User: The target is the chemotaxis protein CheX from Bacillaceae, possibly a single domain of it: MTEALLNGMISAISQTIPLEHSINKTSPIGDSILIDFGVFIGFTGDVKGKLLFSGDNSLFAYIGKALYGMELEGEMLVSFSGELGNMLAGGFSTSIESDKINIDITAPTIMEGHTAITGFKDGVKIPVEFPHSRHLAVFLLLD

The starting design is a 71-residue minibinder: MARIRIIPDPNPGIKPSEAEKELRRKSRRLVIILYETGEAEVTEKEYEILKERYPFLLRLLELIAEKRRKQ

A model of the two together, with the target as the first chain:
Amino acid sequence: MTEALLNGMISAISQTIPLEHSINKTSPIGDSILIDFGVFIGFTGDVKGKLLFSGDNSLFAYIGKALYGMELEGEMLVSFSGELGNMLAGGFSTSIESDKINIDITAPTIMEGHTAITGFKDGVKIPVEFPHSRHLAVFLLLD
Amino acid sequence: MARIRIIPDPNPGIKPSEAEKELRRKSRRLVIILYETGEAEVTEKEYEILKERYPFLLRLLELIAEKRRKQ
Repeated sequence: MTEALLNGMISAISQTIPLEHSINKTSPIGDSILIDFGVFIGFTGDVKGKLLFSGDNSLFAYIGKALYGMELEGEMLVSFSGELGNMLAGGFSTSIESDKINIDITAPTIMEGHTAITGFKDGVKIPVEFPHSRHLAVFLLLD
Repeated sequence: MARIRIIPDPNPGIKPSEAEKELRRKSRRLVIILYETGEAEVTEKEYEILKERYPFLLRLLELIAEKRRKQ
């Protein structure tokens, strides 16, 4: 079950982002997560939880340029980041259907500033490394 | 005349989740086609999904269309 969710997210990343990347060793998470910028998306259904996509502006801009061939900054970059979260969450949802896991995902919430995320029972951090030392941290949180 | 054309759904019974999957699959191609030819097509359901869940992509397509019209 947890392995199916993890594999589903790894598949969603590969199918959504047209960039070479590596998935570093996943790790459990403590009672809380601190992020500076990220995209928060909830899911419900056969399983309940949250997805967090955390990274700095240069990471999201790098992905945006790979996807759409344009330089993103400011409000456009923030808007793109939320949409990338939607694309990844949608891909995640689609991928886990093959394991007969059905979920509904919520609209993305942009998180800026020092934000603490709590209230989850279990979670895993999926570190994703892109070229030029750019890092996306994906948090898969179960309620 | 660069623009986004909204066309009738070729499959009116398509589930919203399947329409969204199709939109995700072609999102990059829509941008490229609009840049190259000046026209991009979306179905009525895809357009509603763009407004609700992909406002960045919708705004990007609109900006590209505006830029081409000014050239």

How does it sit on the target?

Advisor: The predictions give it no reliable placement. All structures and binding effects here are computed, not measured. Each mutant is compared with the reference, the best design so far, which is initially this one.

User: Does V31H/R53E/F56W render the binder less effective at binding the target?

Advisor: Yes, less effective, as predicted. The substitutions fall one in each of the binder's three helices. Neither design has a dependable pose, so contacts cannot explain the drop.

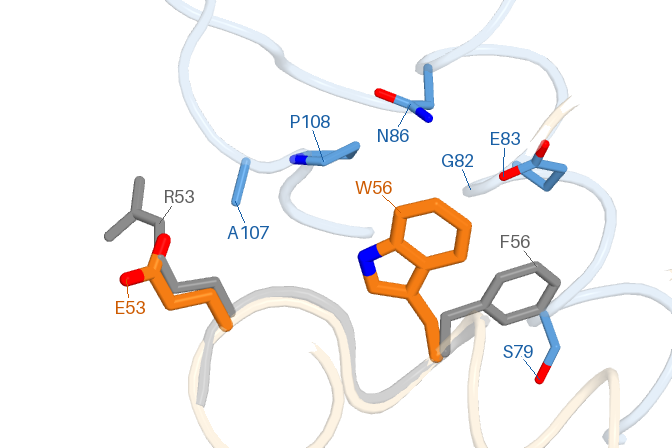
F56W and R53E, superimposed near target Ser79, Glu83 and Pro108, with old side chains gray, new ones orange and target residues blue. Dashes in these pictures mark polar contacts in a single prediction; some don't hold up in repeat predictions, and the text doesn't count them.

User: Good or bad for binding: S27N?

Advisor: Neither, by prediction. Asn27, in the first helix, only grazes the target's Tyr68 and Met87. The starting design remains the reference.

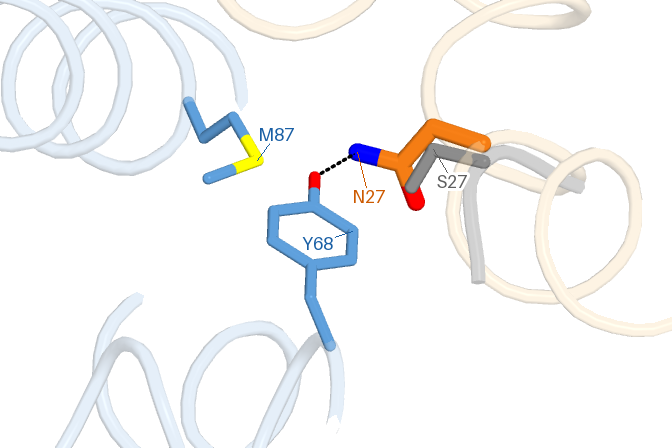
S27N beside target Tyr68 and Met87.

User: How's binding affected by L60F?

Advisor: Very positively, in the model. The binder now has a defined pose, with Phe60, in its third helix, nestled against the target's Tyr68, Met70, Leu72, Ser79 and Phe80. This patch is mostly hydrophobic, and a broad nonpolar ring plausibly anchors the helix there. This mutant becomes the reference.

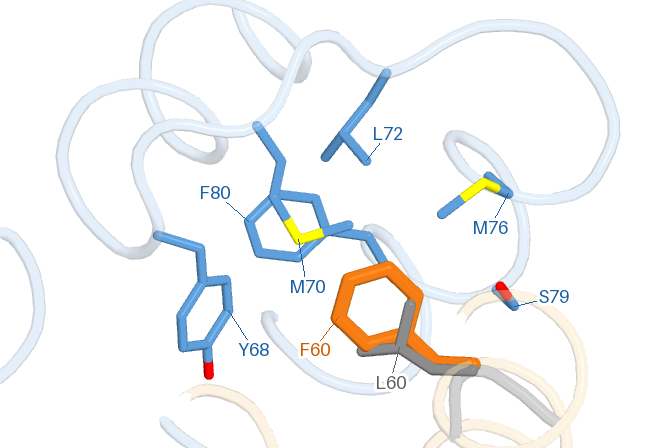
L60F, superimposed among target Tyr68, Met70, Leu72 and Phe80.

User: Does F60Y make the binder less effective?

Advisor: Yes, far less, the predictions say. The ring's contacts give way to an uncertain pose. Tyrosine adds only a hydroxyl, which may be too costly to bury or too large to fit in that patch.

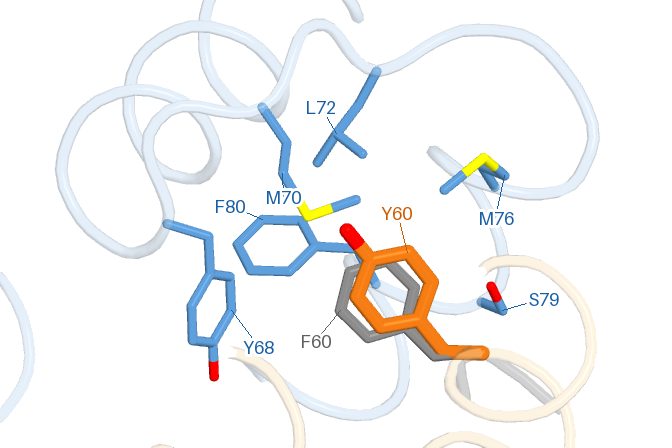
F60Y, superimposed among target Tyr68, Met70, Leu72 and Phe80.

User: Good or bad for binding: L63D?

Advisor: Bad, as modelled. Leu63, a turn along from Phe60, rests against the target's Glu75 and Met76. Aspartate keeps the Met76 contact and hydrogen-bonds to Ser79, while binder Arg28 gains a bond to the target's Leu67 backbone. These apparently cannot offset trading a hydrophobic side chain for a negative charge near Glu75.

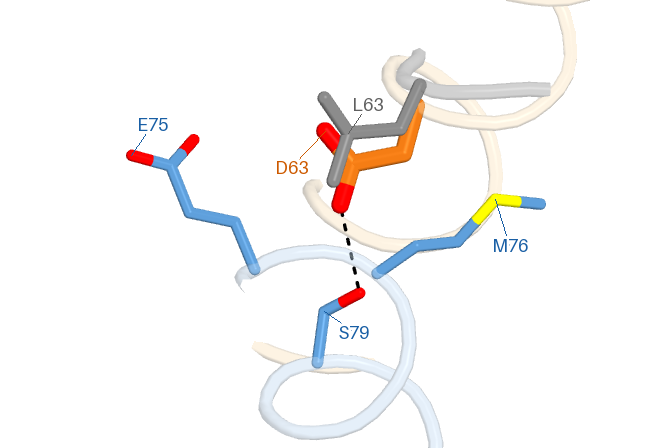
L63D beside target Glu75, Met76 and Ser79.

User: How's binding affected by L63H?

Advisor: Very negatively, by computation. Histidine keeps both of leucine's partners and adds a hydrogen bond to target Ser79, so lost contacts are not the explanation. Together with the aspartate result, this suggests that the position prefers a nonpolar side chain.

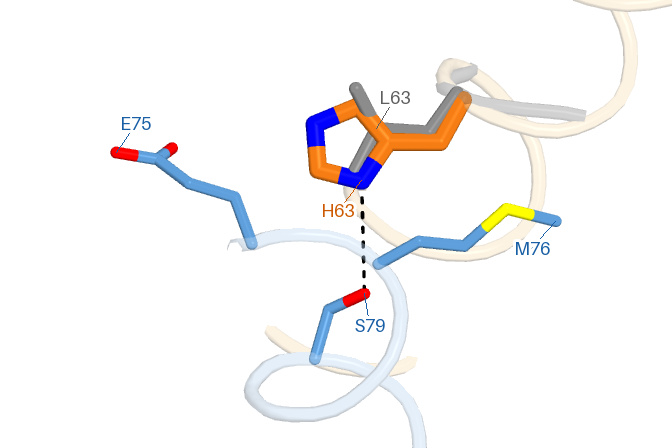
L63H beside target Glu75, Met76 and Ser79.

User: Does K21R/F56N/F60L make the binder less effective?

Advisor: No, it is predicted to be about equally effective. Residue 21 has no lasting target contact either way. Binder Phe56 lies against the target's Ser79, Gly82, Pro108 and Ile110, of which asparagine keeps only Gly82. Leu60 meets Tyr68, Met76 and Phe80, and binder Arg28 bonds to the Leu67 backbone. Leucine can therefore serve at 60 in this setting, and the contacts don't explain why the starting design fares so differently. The reference is unchanged.

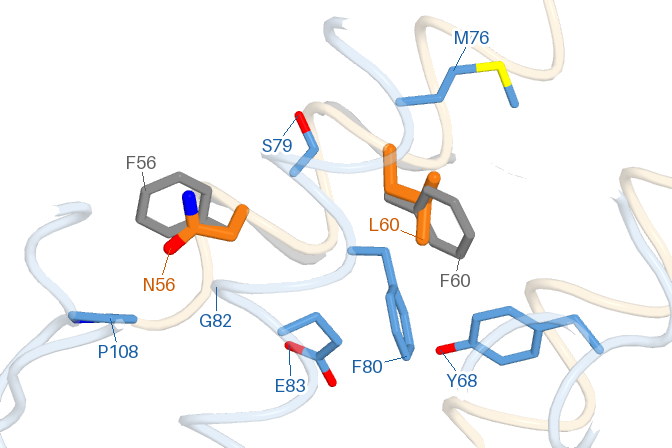
F60L and F56N near target Tyr68, Met76, Phe80 and Gly82.

User: Good or bad for binding: F60H?

Advisor: Very bad, in the predictions. Histidine leaves the target's Met70 and Leu72, picks up Met76 and hydrogen-bonds to Glu83. New contacts appear elsewhere, including a salt bridge from binder Lys21 to target Glu97, without rescuing it. As with tyrosine, a polar group seems unwelcome in this patch.

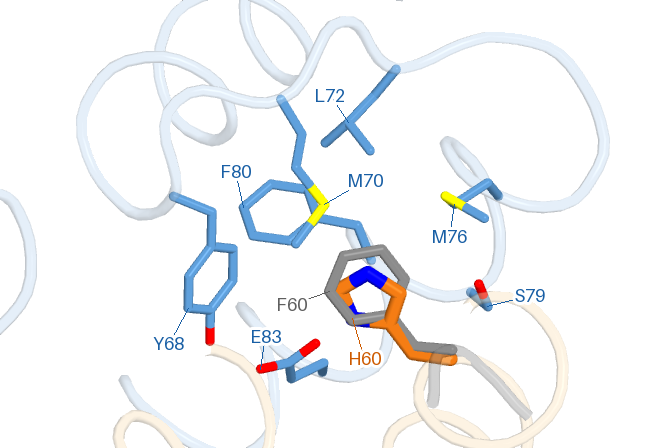
F60H among target Tyr68, Met76, Phe80 and Glu83.

User: How's binding affected by I64Y?

Advisor: The modelled effect is strongly negative. Ile64, in the third helix, touches target Met70. Tyrosine reaches Met76 as well, but the binder's Tyr35 and Phe60 both lose Met70, with Phe60 gaining Met76. The larger ring probably disturbs its neighbours' packing.

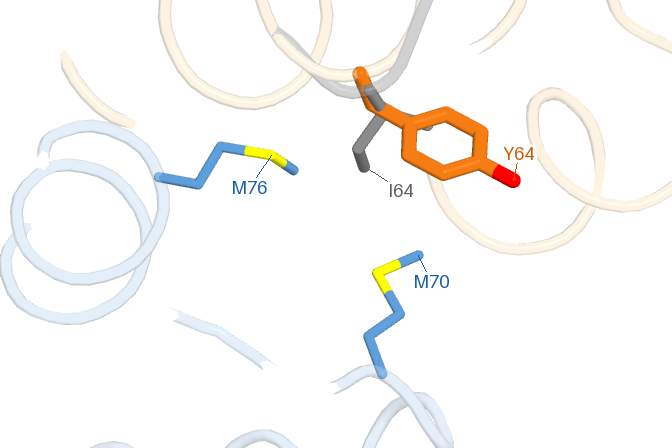
I64Y beside target Met70 and Met76.

User: Does S27Q/Y35H/F56N make the binder less effective?

Advisor: Yes, it is expected to be less effective. Residue 27 stays at the fringe by target Glu83, and His35 keeps tyrosine's contact with Met70. Asn56 holds Ser79 and Gly82 but loses Pro108 and Ile110. That loss could matter, but F56N is tolerated alongside K21R/F60L, so it cannot be singled out.

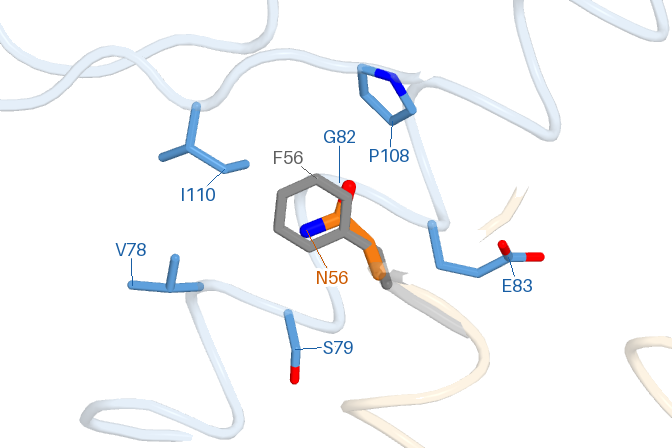
F56N near target Ser79, Gly82, Pro108 and Ile110.

User: Good or bad for binding: N11D/Y54W/F56Y?

Advisor: Good, by prediction. Residue 11, in a loop, stays clear of the target. Trp54, just before the third helix, leans on target Asn86 as tyrosine does. Tyr56 keeps all of phenylalanine's contacts and adds a hydrogen bond to the backbone of target Ile110. Binder Arg24 now bonds to the Asn86 backbone and lies against Gly90, though binder Glu20 comes near the like-charged Asp104.

The new hydrogen bonds are plausible contributors, but no substitution is tested alone. All three carry forward with L60F as the new reference.

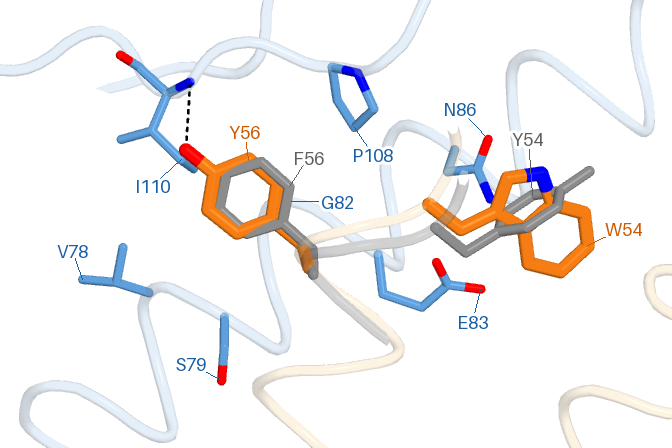
F56Y and Y54W near target Ser79, Asn86, Pro108 and Ile110.

User: How's binding affected by R24K?

Advisor: Very negatively, as computed. Arg24, in the first helix, holds the target's Asn86 backbone and Gly90, whereas lysine finds no stable partner. Binder Trp54 also loses Asn86, and Pro55 loses Ala107. The charge is unchanged, so arginine's reach and flat, hydrogen-bonding guanidinium group are probably what count.

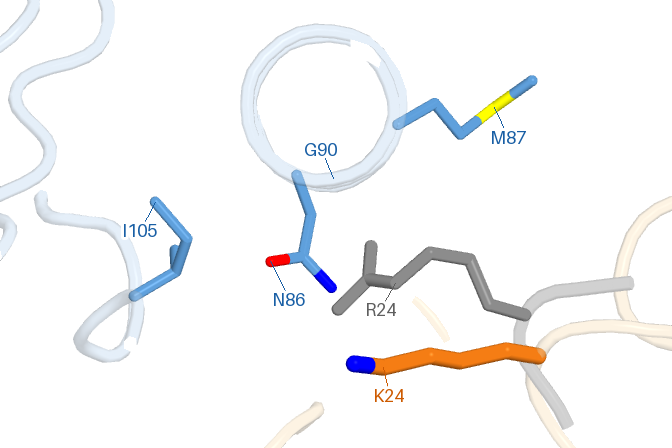
R24K near target Asn86 and Gly90.

User: Does L57K make the binder less effective?

Advisor: Yes, far less in the model. Leu57, in the third helix, lies against target Glu83, which might seem to invite a positive charge. Lysine still touches it but forms no salt bridge, the pose shifts, and binder Pro55 leaves Ala107. Leucine's nonpolar shape appears to suit this spot better.

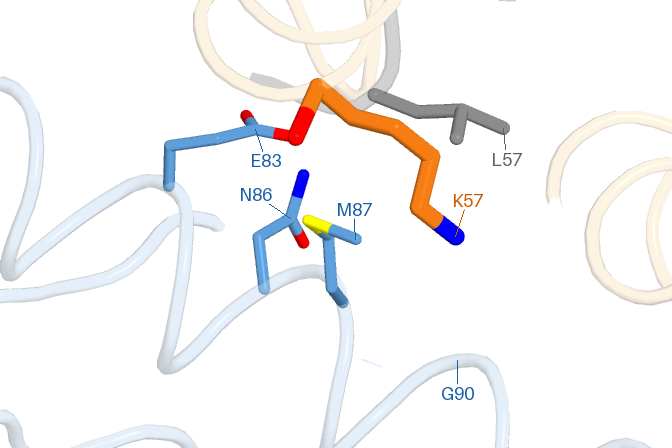
L57K, superimposed near target Glu83, Asn86 and Met87.

User: Good or bad for binding: R28K/E52N/F60M?

Advisor: Neither good nor bad, as predicted. Lys28 stays against the target's Leu67 and Tyr68 without arginine's backbone hydrogen bond, and residue 52 only brushes Ala107 either way. Met60 keeps Tyr68, Ser79 and Phe80, trading Met70 and Leu72 for Glu83, while binder Ile64 gains Met76. A flexible hydrophobic side chain seems acceptable at 60 in this combination. The reference stays.

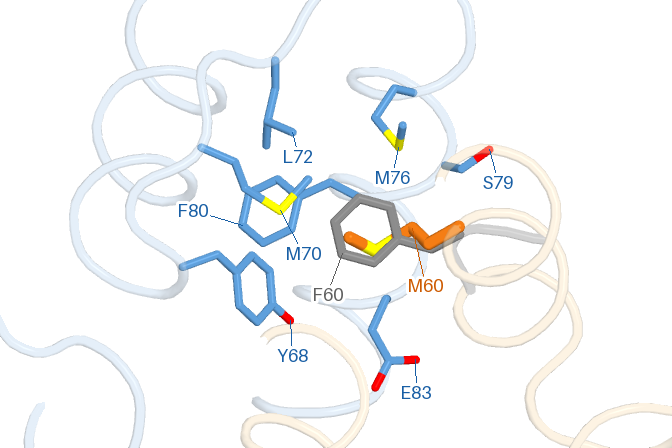
F60M among target Tyr68, Ser79, Phe80 and Glu83.

User: How's binding affected by R53E/Y56I/L57V?

Advisor: The prediction is strongly negative. Arg53, in the second helix, forms a salt bridge with target Asp104 and a hydrogen bond to the Ile105 backbone. Glutamate loses both and merely skims Ala107. Ile56 gives up Gly82 and the bond to Ile110, while Val57 still touches Glu83. Binder Arg24 loses its bond to Asn86 too. Several polar links vanish together, so their shares of the damage are unknown.

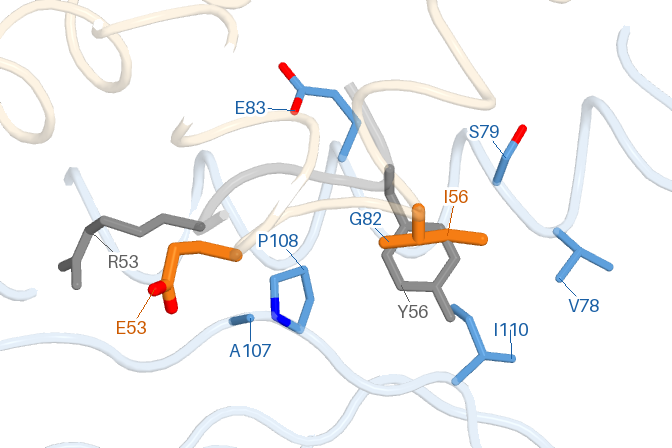
Y56I and R53E near target Ser79, Ala107, Pro108 and Ile110.

User: Does L57E make the binder less effective?

Advisor: Yes, far less by computation, and the binder no longer settles into a clear pose. Glutamate would put a negative charge against target Glu83. Since lysine also fares badly, losing leucine's hydrophobic packing probably matters beyond any repulsion.

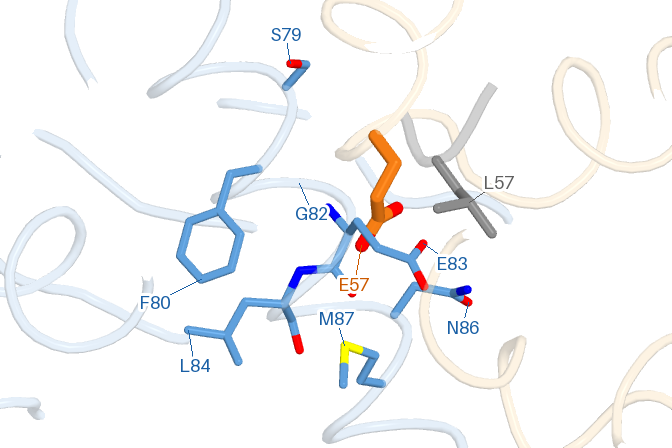
L57E, superimposed near target Glu83, Asn86 and Met87.

User: Good or bad for binding: A19V/R28I/F60L?

Advisor: Neither, according to the model. Residue 19 stays off the interface. Ile28 keeps target Tyr68 and trades Leu67, including the backbone bond, for Met87. Leu60 again meets Tyr68, Met76 and Phe80, and binder Glu20 is no longer close to Asp104. Losses and gains may cancel, but Arg28's hydrogen bond looks dispensable here. The reference is retained.

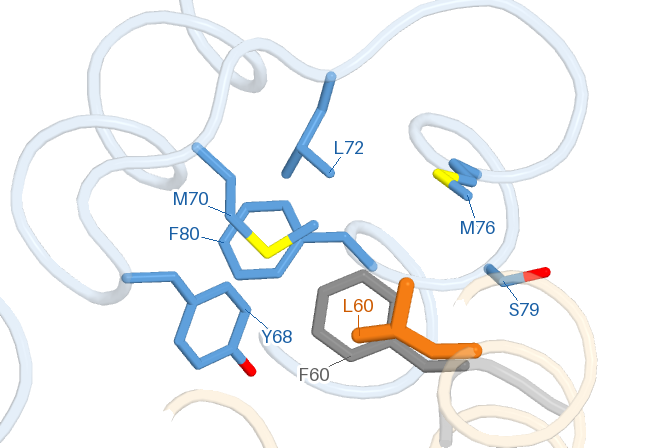
F60L among target Tyr68, Met76 and Phe80.

User: How's binding affected by K21A/L57F/F60H?

Advisor: Very negatively, as modelled, leaving no trustworthy pose. Lys21 only grazes target Glu97 in the reference, but Leu57 sits against Glu83 and Phe60 covers the hydrophobic patch. F60H alone is very harmful in the earlier reference, so it is a likely contributor. The other substitutions cannot be judged separately.

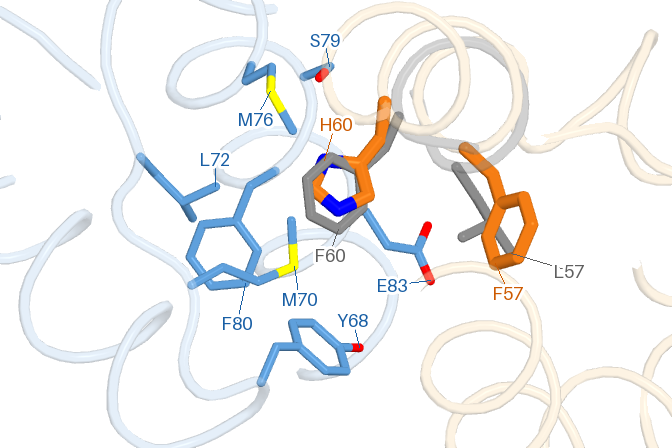
F60H and L57F, superimposed near target Tyr68, Phe80 and Glu83.

User: Does K21Y/Y35L/I64E make the binder less effective?

Advisor: Yes, it is predicted to be far less effective, and its placement becomes uncertain. Residue 21 is peripheral, but Tyr35 and Ile64 both rest on target Met70. Shrinking one and charging the other plausibly undoes that packing, although none of the three is isolated.

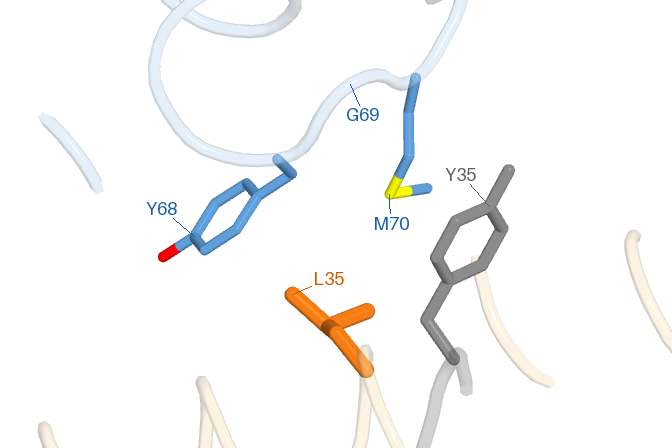
Y35L, superimposed near target Tyr68, Gly69 and Met70.

User: Which design is best overall?

Advisor: The N11D/Y54W/F56Y/L60F mutant, which has a confidently modelled interface and is predicted to bind far better than the start: MARIRIIPDPDPGIKPSEAEKELRRKSRRLVIILYETGEAEVTEKEYEILKERWPYLLRFLELIAEKRRKQ

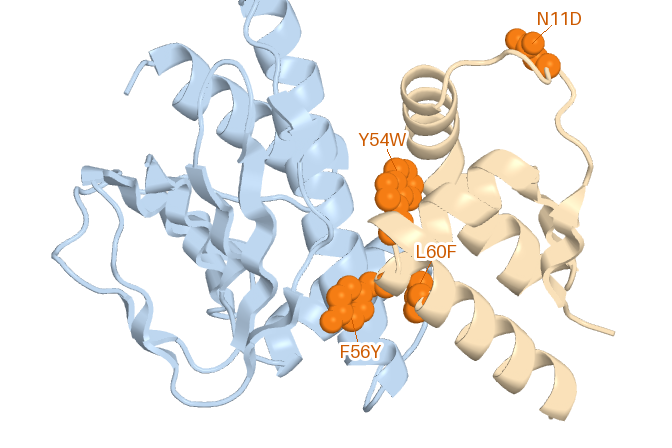
The whole final complex, with the target pale blue, the binder pale orange and the side chains that differ from the start as orange spheres.

User: What does this target want from a binder?

Advisor: The predictions favor a hydrophobic centre, carried mainly by the binder's third helix. Position 60 needs a nonpolar side chain for the patch around target Tyr68 and Phe80. Phenylalanine gives the clearest gain, and leucine or methionine holds up in some combinations. Around it, they favor leucine at 57 and 63, with Ile64 and Tyr35 against target Met70.

At the edges, they favor arginine at 24, bonding to the target's Asn86 backbone. The best design also has Tyr56 bonding to the Ile110 backbone, Trp54 on Asn86, and salt bridges from Arg53 to Asp104 and Arg59 to Glu75, though none of these is tested alone. Position 28 appears more forgiving.

They disfavor tyrosine or histidine at 60, either charge at 57, aspartate or histidine at 63, tyrosine at 64 and lysine at 24. In these mutants, an extra hydrogen bond at 60 or 63 does not make up for the hydrophobic side chain it replaces.